User: What is the target, and where does the binder sit on it?

Reply: It is a pentatricopeptide repeat-containing protein from Escallonia rubra, possibly just one domain of it. The binder, a nanobody, covers a helical surface and the loops beside it, near the C-terminal end. All structures and binding outcomes here come from computer models of the complex, not from measurement.

User: Here are the sequences.

Target: MEVLNCVINGLCKAGELRTALELFSGLPQKGLVPTVATYSMMIHGLCKGGQLERASDLVIEIEAKGCAPNVVTFNTLMRGFCHQGRRPHVIEILRKMKDRDVSPDASTASIIIDLLSKDEQHLQYLNLLPTFPRVD

Starting nanobody: QVQLQESGGGLVQPGGSLRLSCAASGDISIFRRMGWYRQSPGKQRELVATILRKGRKIHVYSVKGRFTISRENAKNAWYLQMNSLKPEDTGVYYCHARSLDGRDSWGQGTQVTVSS

Modelled complex:
């Protein structure tokens, strides 16, 4: 799997998302089991390619296997939705992240600040992060 | 590319004050937000304060009441007034801006050392 993970990662970085998806989908037929790293690379590639619904489906799939996504995966998804201006989805993912005891980091804070830059009426969302003073 | 240049760092005793300045090489109206980050030894670079495009100021909890971000649009500059400095404020301070198109601009960093 490590060699195939390198190939999938290279395809995603090169913008060959269709080829990467075909390789990923074919792994079970080759007797190979995708790892958490494999899912993370595909989720990142899908987010970069703007296919956020499909990326969210992979997050649900990896959670069904008993593995929680890490902070990088959640941030990647939130950044994608933030770029598309889909504020409710960003906040939903942040709440989900907290429900799974995945700690927000500096990148998480940057994403939320960027979201607020576009819509300063919702500063109370800073209350979801431990780094900021409470906003009433 | 807009370039950012910090100034005002140095060595100061606990309880002292410093004022950091960030000068931009161009019109800051292209920025969605501008601010200050810091990096302590062995830690990740972290946000200290930011000013949003419409002037709303956001400070992190650890500096609220001690640090104040401000900006001067006419001078294409923003500032960080740092009062009641503590040893834990020691680090390299970077000015930062994010443009409307999402590009980040960073200064080179200025050292702030608070020693007892």
């Amino acid at each position: 799997m490590e060699v195939l993970n390198c190939v999938i990662n290279g395809l995603c970085k090169a913008g060959e998302l269709r080829t990467a998806l075909e390789l990923f989908s074919g792994l079970p037929q080759k007797g190979l089991v995708p790892t958490v790293a494999t899912y993370s690379m595909m989720i990142h590639g899908l987010c970069k390619g703007g296919q956020l619904e499909r990326a969210s489906d992979l997050v649900i799939e990896i959670e069904a296997k008993g593995c929680a996504p890490n902070v990088v995966t959640f941030n990647t998804l939130m950044r994608g939705f933030c770029h598309q201006g889909r504020r409710p989805h960003v906040i939903e993912i942040l709440r989900k992240m907290k429900d799974r005891d995945v700690s927000p980091d500096a990148s998480t804070a940057s994403i939320i600040i960027d979201l607020l830059s576009k819509d300063e009426q919702h500063l109370q969302y800073l209350n979801l992060l431990p780094t900021f003073p409470r906003v009433d | 590319q807009v370039q950012l240049q910090e100034s005002g760092g140095g060595l100061v005793q606990p309880g002292g004050s410093l004022r950091l300045s960030c000068a931009a090489s161009g019109d800051i109206s292209i920025f969605r937000r501008m601010g200050w980050y810091r990096q302590s030894p062995g830690k990740q670079r972290e946000l200290v304060a930011t000013i949003l495009r419409k002037g709303r100021k956001i400070h992190v909890y650890s500096v609220k009441g001690r640090f104040t971000i401000s900006r001067e649009n006419a001078k294409n500059a923003w500032y960080l007034q740092m009062n009641s400095l503590k040893p834990e404020d020691t680090g390299v301070y970077y000015c930062h801006a994010r443009s409307l198109d999402g590009r980040d601009s960073w200064g080179q960093g200025t050292q702030v050392t608070v020693s007892s």

How do they meet?

Reply: The target offers hydrophobic I113, L123, L126 and F132, acidic D114 and E120, and polar S110 and S117. The nanobody, numbered sequentially rather than by an antibody scheme, reaches D114 with R33 and R98. Its CDR2 lies along E120 and the hydrophobic patch, while framework residues L47, V60 and Y61 meet F132. This design is the first incumbent, the best so far, against which a variant is judged.

User: Binder L52, in CDR2, rests against target E120. What does L52W do?

Reply: Predicted binding is much weaker, and the model cannot place the nanobody reliably. The larger ring may be hard to accommodate among these particular neighbors, but there are no contacts to confirm that.

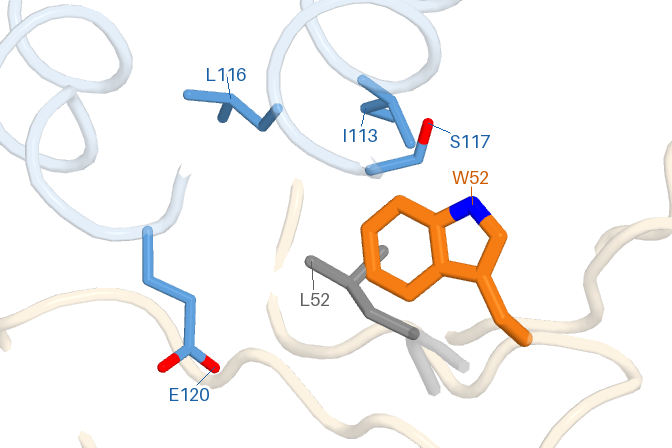
L52W near target I113, L116, S117 and E120, with the old side chain gray, the new one orange and target residues blue. In every panel, a dashed line is a polar contact in that particular model; some don't hold up in repeat predictions, and the text doesn't count them.

User: What about R33H+L52G+K54Y? R33, in CDR1, hydrogen-bonds to target S110, touches I113 and forms a salt bridge with D114. L52 and K54 both contact E120.

Reply: This variant comes out far behind in the prediction, with no dependable binding mode. It removes two positive charges near acidic residues and a leucine side chain, any of which could matter.

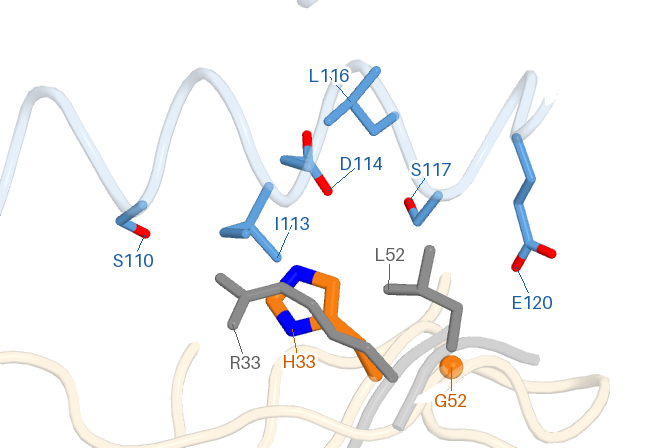
R33H and L52G, with target S110, I113, D114 and E120.

User: And L52I+K54E+R98K? The first two positions touch E120, and R98, in CDR3, pairs with target D114.

Reply: It is far less likely to bind, by the model, and finds no clear placement. A glutamate beside target E120 could be repelled, though the three mutations cannot be separated.

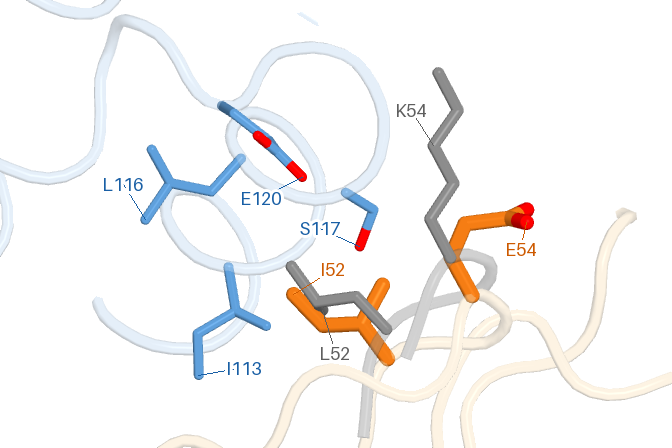
L52I and K54E, with target L116, S117 and E120.

User: H59, in CDR2, only grazes target F132 and P133. How does H59S fare?

Reply: It is predicted to destabilize the complex severely, leaving the docking uncertain. Such faint contacts do not explain that. The histidine may help shape the binder's own surface.

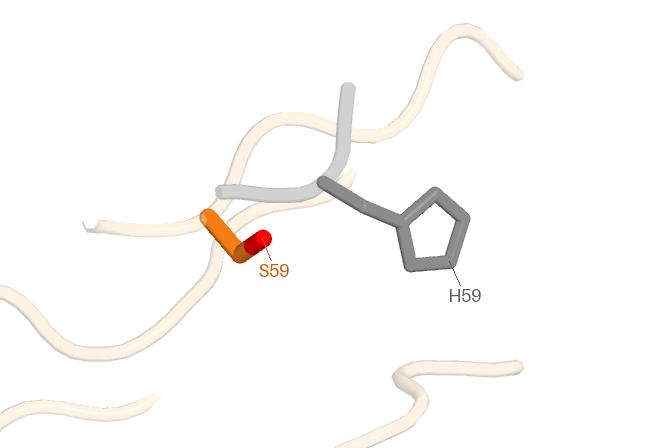
H59S, with no target residue close enough to be drawn.

User: What happens with R33F, at the arginine that touches target S110, I113 and D114?

Reply: Predicted binding is much stronger, and this becomes the incumbent. F33 lies against I113, D114 and S117. Binder Y37 now hydrogen-bonds to S110, and L47 and T50 reach I113, although Y61 loses contact with F132. The ring probably helps bury hydrophobic I113, while R98 still supplies a charge partner for D114.

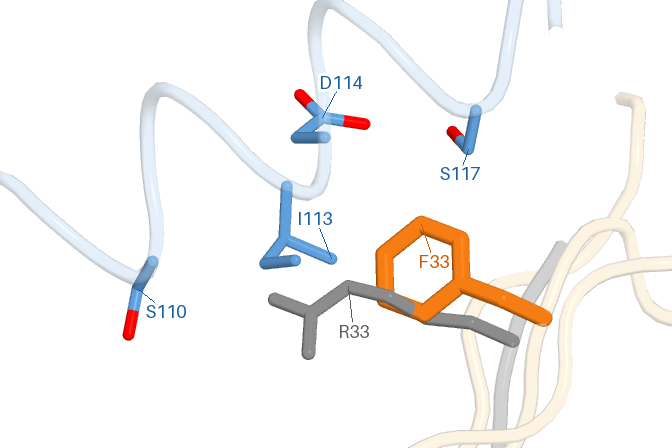
R33F, with target S110, I113, D114 and S117.

User: With F33 carried forward, consider I30R+F33H+I58L. I30, in CDR1, has no steady contact, F33 covers I113, D114 and S117, and I58, in CDR2, touches I113, L126 and F132.

Reply: The variant comes out behind. H33 keeps only I113, L58 keeps only L126, and R30 finds no lasting partner. The Y37 bond to S110 and the L52 contact with S117 also disappear. Thinner packing at 33 and 58 is a plausible cause, with neither isolated.

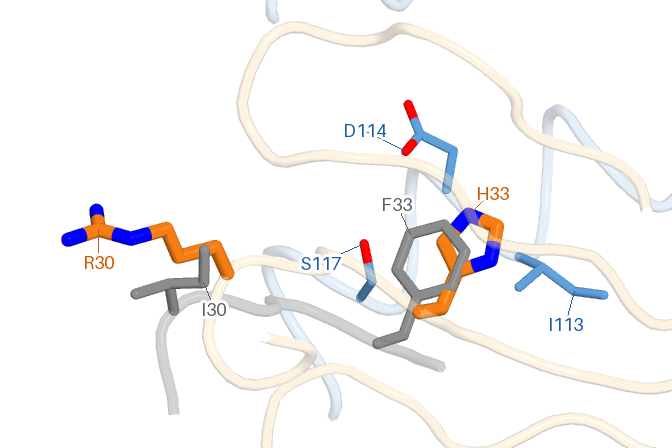
F33H and I30R, with target I113, D114 and S117.

User: R56, in CDR2, leans on target L123. What about R56K?

Reply: Predicted binding is essentially unchanged, so the incumbent stays. Lysine also reaches L123, presumably with its similar hydrocarbon stem. New hydrogen bonds from binder R32 to S117 and Q44 to S107 bring no clear benefit.

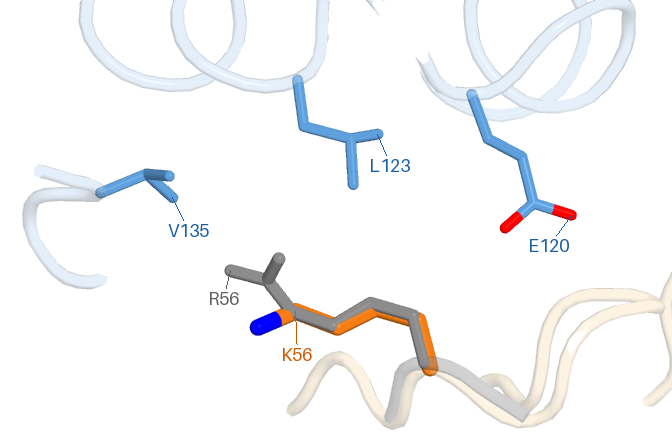
R56K, with target E120, L123 and V135.

User: In the incumbent, L52 touches target S117, E120 and L123. What does L52I do alone?

Reply: It is less likely to bind, by the model. I52 keeps S117 and E120 but trades L123 for L116, and binder K54 loses a backbone hydrogen bond to E120. Isoleucine branches closer to the backbone, which may shift the loop.

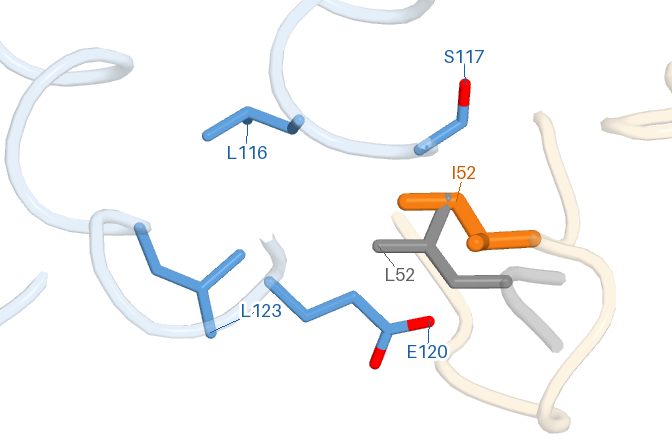
L52I, with target L116, S117, E120 and L123.

User: Take I58N+H59T+R98Q. I58 contacts I113, L126 and F132, H59 brushes F132 and P133, and R98 pairs with D114.

Reply: Predicted binding is far weaker, and no trustworthy complex emerges. Asparagine puts a polar group on a hydrophobic patch, glutamine cannot form the salt bridge, and H59 is replaced again. Each could contribute.

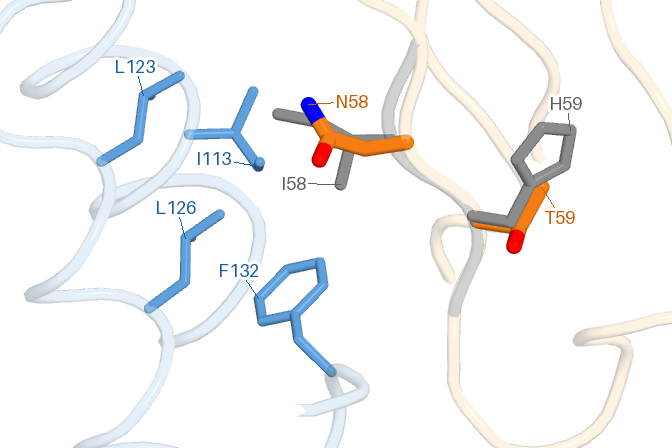
I58N and H59T laid onto the earlier design's pose, with target I113, L123, L126 and F132.

User: How about L52Y, replacing the leucine against S117, E120 and L123?

Reply: It falls far behind in the prediction, with no settled position on the target. Tyrosine's shape or hydroxyl may suit this spot poorly, but the cause is unresolved.

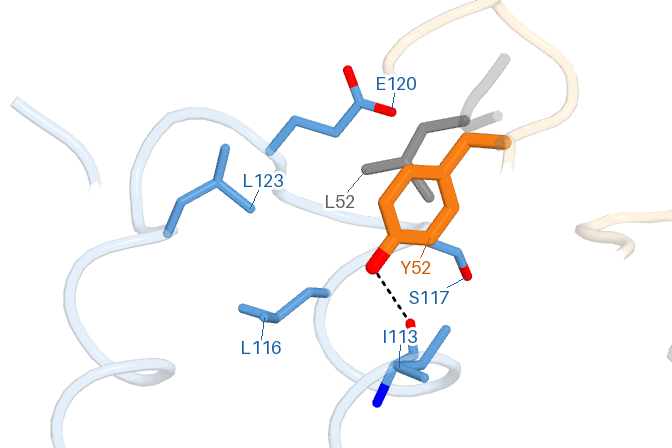
L52Y, with target I113, L116, S117, E120 and L123.

User: What of R32I+H59Y+R98Y? In the incumbent, R32 of CDR1 forms a salt bridge with D114 and touches S117 and K118. R98 also pairs with D114, and H59 skims F132 and P133.

Reply: The combination is predicted to destabilize the complex greatly, and its geometry is uncertain. Target D114 loses both charge partners, a likely cost, although replacing H59 could also be responsible.

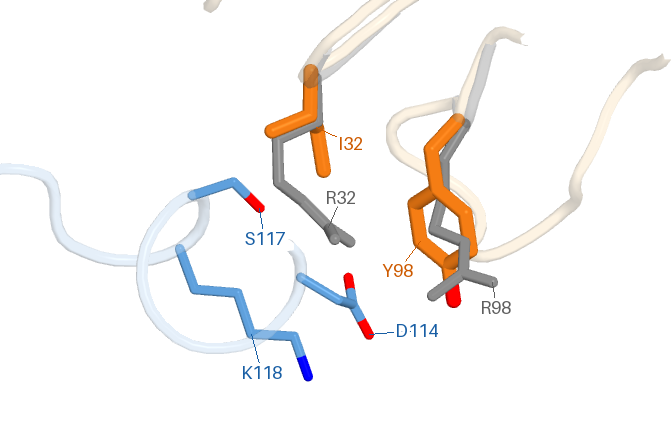
R32I and R98Y laid onto the earlier design's pose, with target D114, S117 and K118.

User: And R56Q, at the arginine resting on target L123?

Reply: It comes out about level with the incumbent and is not kept. Q56 still touches L123, suggesting that this contact does not need a positive charge.

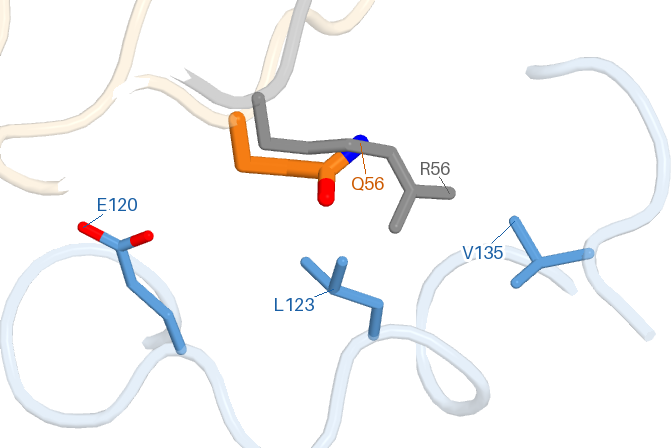
R56Q, with target E120, L123 and V135.

User: K54, in CDR2, touches target E120 and shares a backbone hydrogen bond with it. What does K54R do?

Reply: The model finds it about as likely to bind, so K54 remains. Arginine preserves both interactions, as might be expected of another long, positive side chain, and binder R32 gains a hydrogen bond to S117.

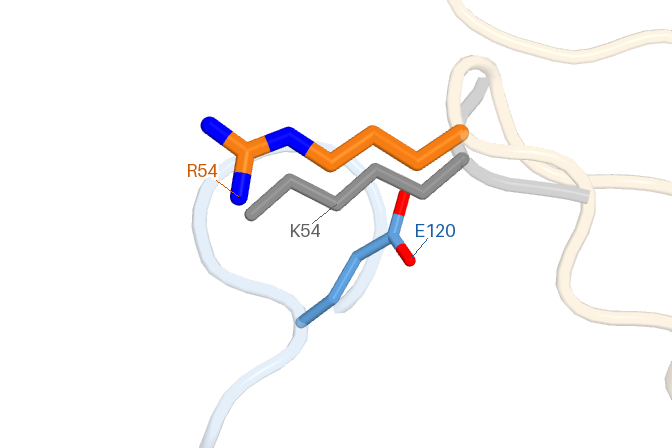
K54R, with target E120.

User: What about R32L, where the arginine pairs with D114 and lies against S117 and K118?

Reply: Predicted binding is weaker. L32 still touches S117 and K118, but the salt bridge is gone. So are the contacts of binder F33 with I113, Y37 with S110 and R98 with D114. The charge pair probably helps seat the surrounding interface.

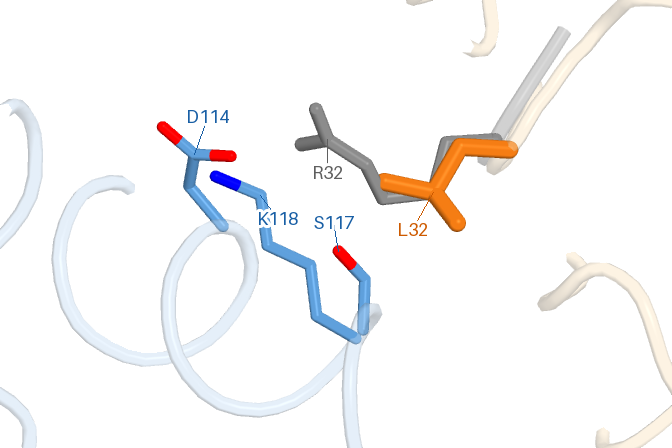
R32L, with target D114, S117 and K118.

User: Consider F33Y+L52W+R53K. F33 covers I113, D114 and S117, L52 touches S117, E120 and L123, and R53, in CDR2, has a backbone hydrogen bond with E120.

Reply: This variant comes out ahead in the prediction and becomes the incumbent. Y33 keeps the ring's contacts and adds a hydrogen bond to D114. W52 spreads across I113, L116, S117, E120 and L123, while K53 has no steady contact. Binder R56 gains a salt bridge with E120 and R32 a hydrogen bond to S117, though K54 loses its backbone bond and I58 leaves L126.

L52W alone was far behind in the starting design, so its effect seems to depend on its neighbors, perhaps the ring at 33. No single mutation can take the credit.

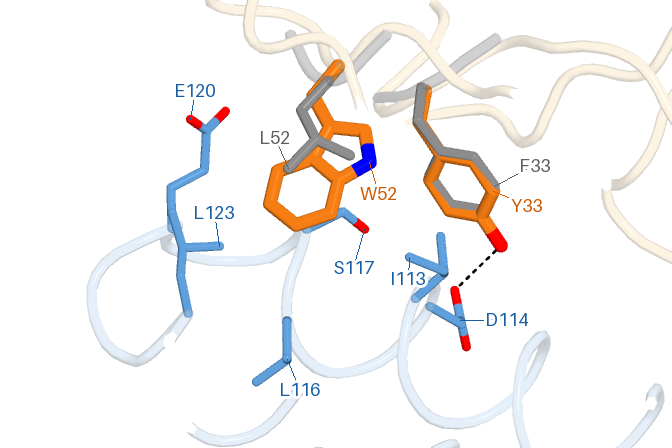
L52W and F33Y, with target I113, D114, L116, S117, E120 and L123.

User: From that incumbent, what does Y33H+K53R+I58L do? Y33 touches I113, D114 and S117 and hydrogen-bonds to D114, K53 has no stable partner, and I58 contacts F132.

Reply: It is much less likely to bind, by the model. H33 keeps I113 and the bond to D114 but covers less of the helix. R53 makes no lasting contact, and L58 touches L126 and F132. Binder R32 loses its S117 bond and K118 contact, and Q44 its bond to the A106 backbone. The hydrogen bond at 33 may be insufficient without a larger ring, though the other mutations cloud that inference.

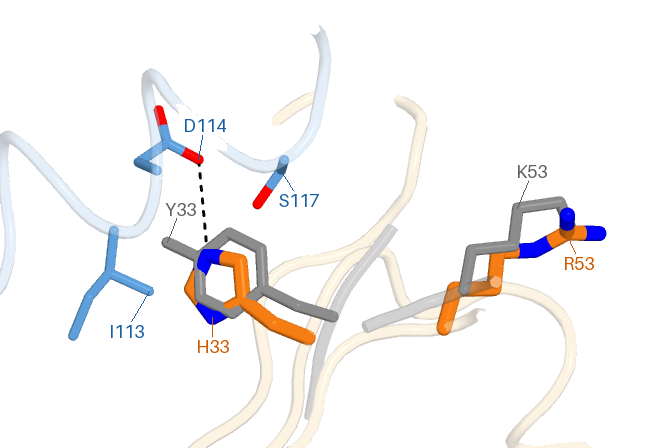
Y33H and K53R, with target I113, D114 and S117.

User: And Y33F+W52N+I58L? Y33 bonds to D114 beside I113 and S117, W52 spans I113, L116, S117, E120 and L123, and I58 rests on F132.

Reply: Predicted binding is much weaker, with no convincing docked arrangement. Phenylalanine served well at 33 earlier, so the small, polar N52 or the change at 58 is the likelier cause.

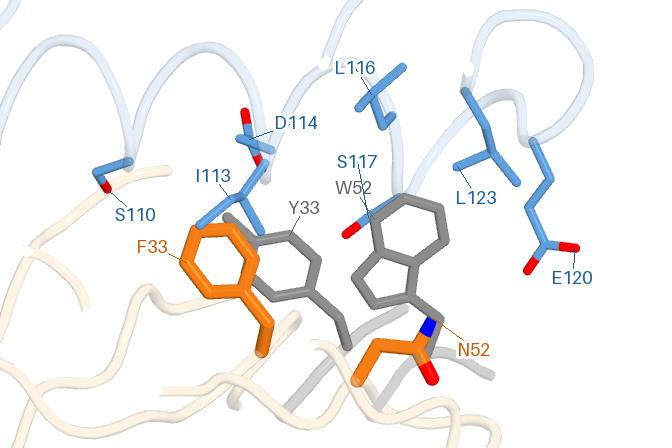
Y33F and W52N, with target I113, D114, L116, S117, E120 and L123.

User: Which design is best overall?

Reply: The one carrying R33Y+L52W+R53K relative to the start. Its predicted binding is much stronger than the starting design's, although confidence in the modeled interface is only moderate.

Its sequence is: QVQLQESGGGLVQPGGSLRLSCAASGDISIFRYMGWYRQSPGKQRELVATIWKKGRKIHVYSVKGRFTISRENAKNAWYLQMNSLKPEDTGVYYCHARSLDGRDSWGQGTQVTVSS

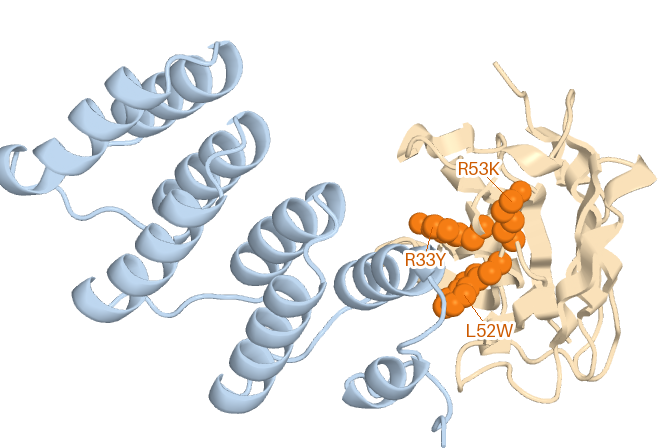
The whole final complex, with the target pale blue, the binder pale orange and side chains that differ from the start as orange spheres.

User: What does this target want from a binder?

Reply: The predictions favor a phenylalanine or tyrosine ring at binder position 33 over target I113, with arginines at 32 and 98 pairing with D114. At 52 they favor leucine, or tryptophan in the company of Y33 and K53, along the stretch from S117 to L123. The best design also keeps hydrophobic L47, I58 and V60 against target F132, a backbone hydrogen bond from Y61 to T131, and polar Y37 and Q44 facing S110 and S107. There is some latitude at 54, which takes lysine or arginine, and at 56, which takes arginine, lysine or glutamine.

The predictions argue against leucine at 32, isoleucine or tyrosine at 52, and replacing H59 despite its faint contacts. Histidine at 33, glutamate at 54 and substitutions at 58 or 98 also look best avoided, though that evidence comes only from combined mutations.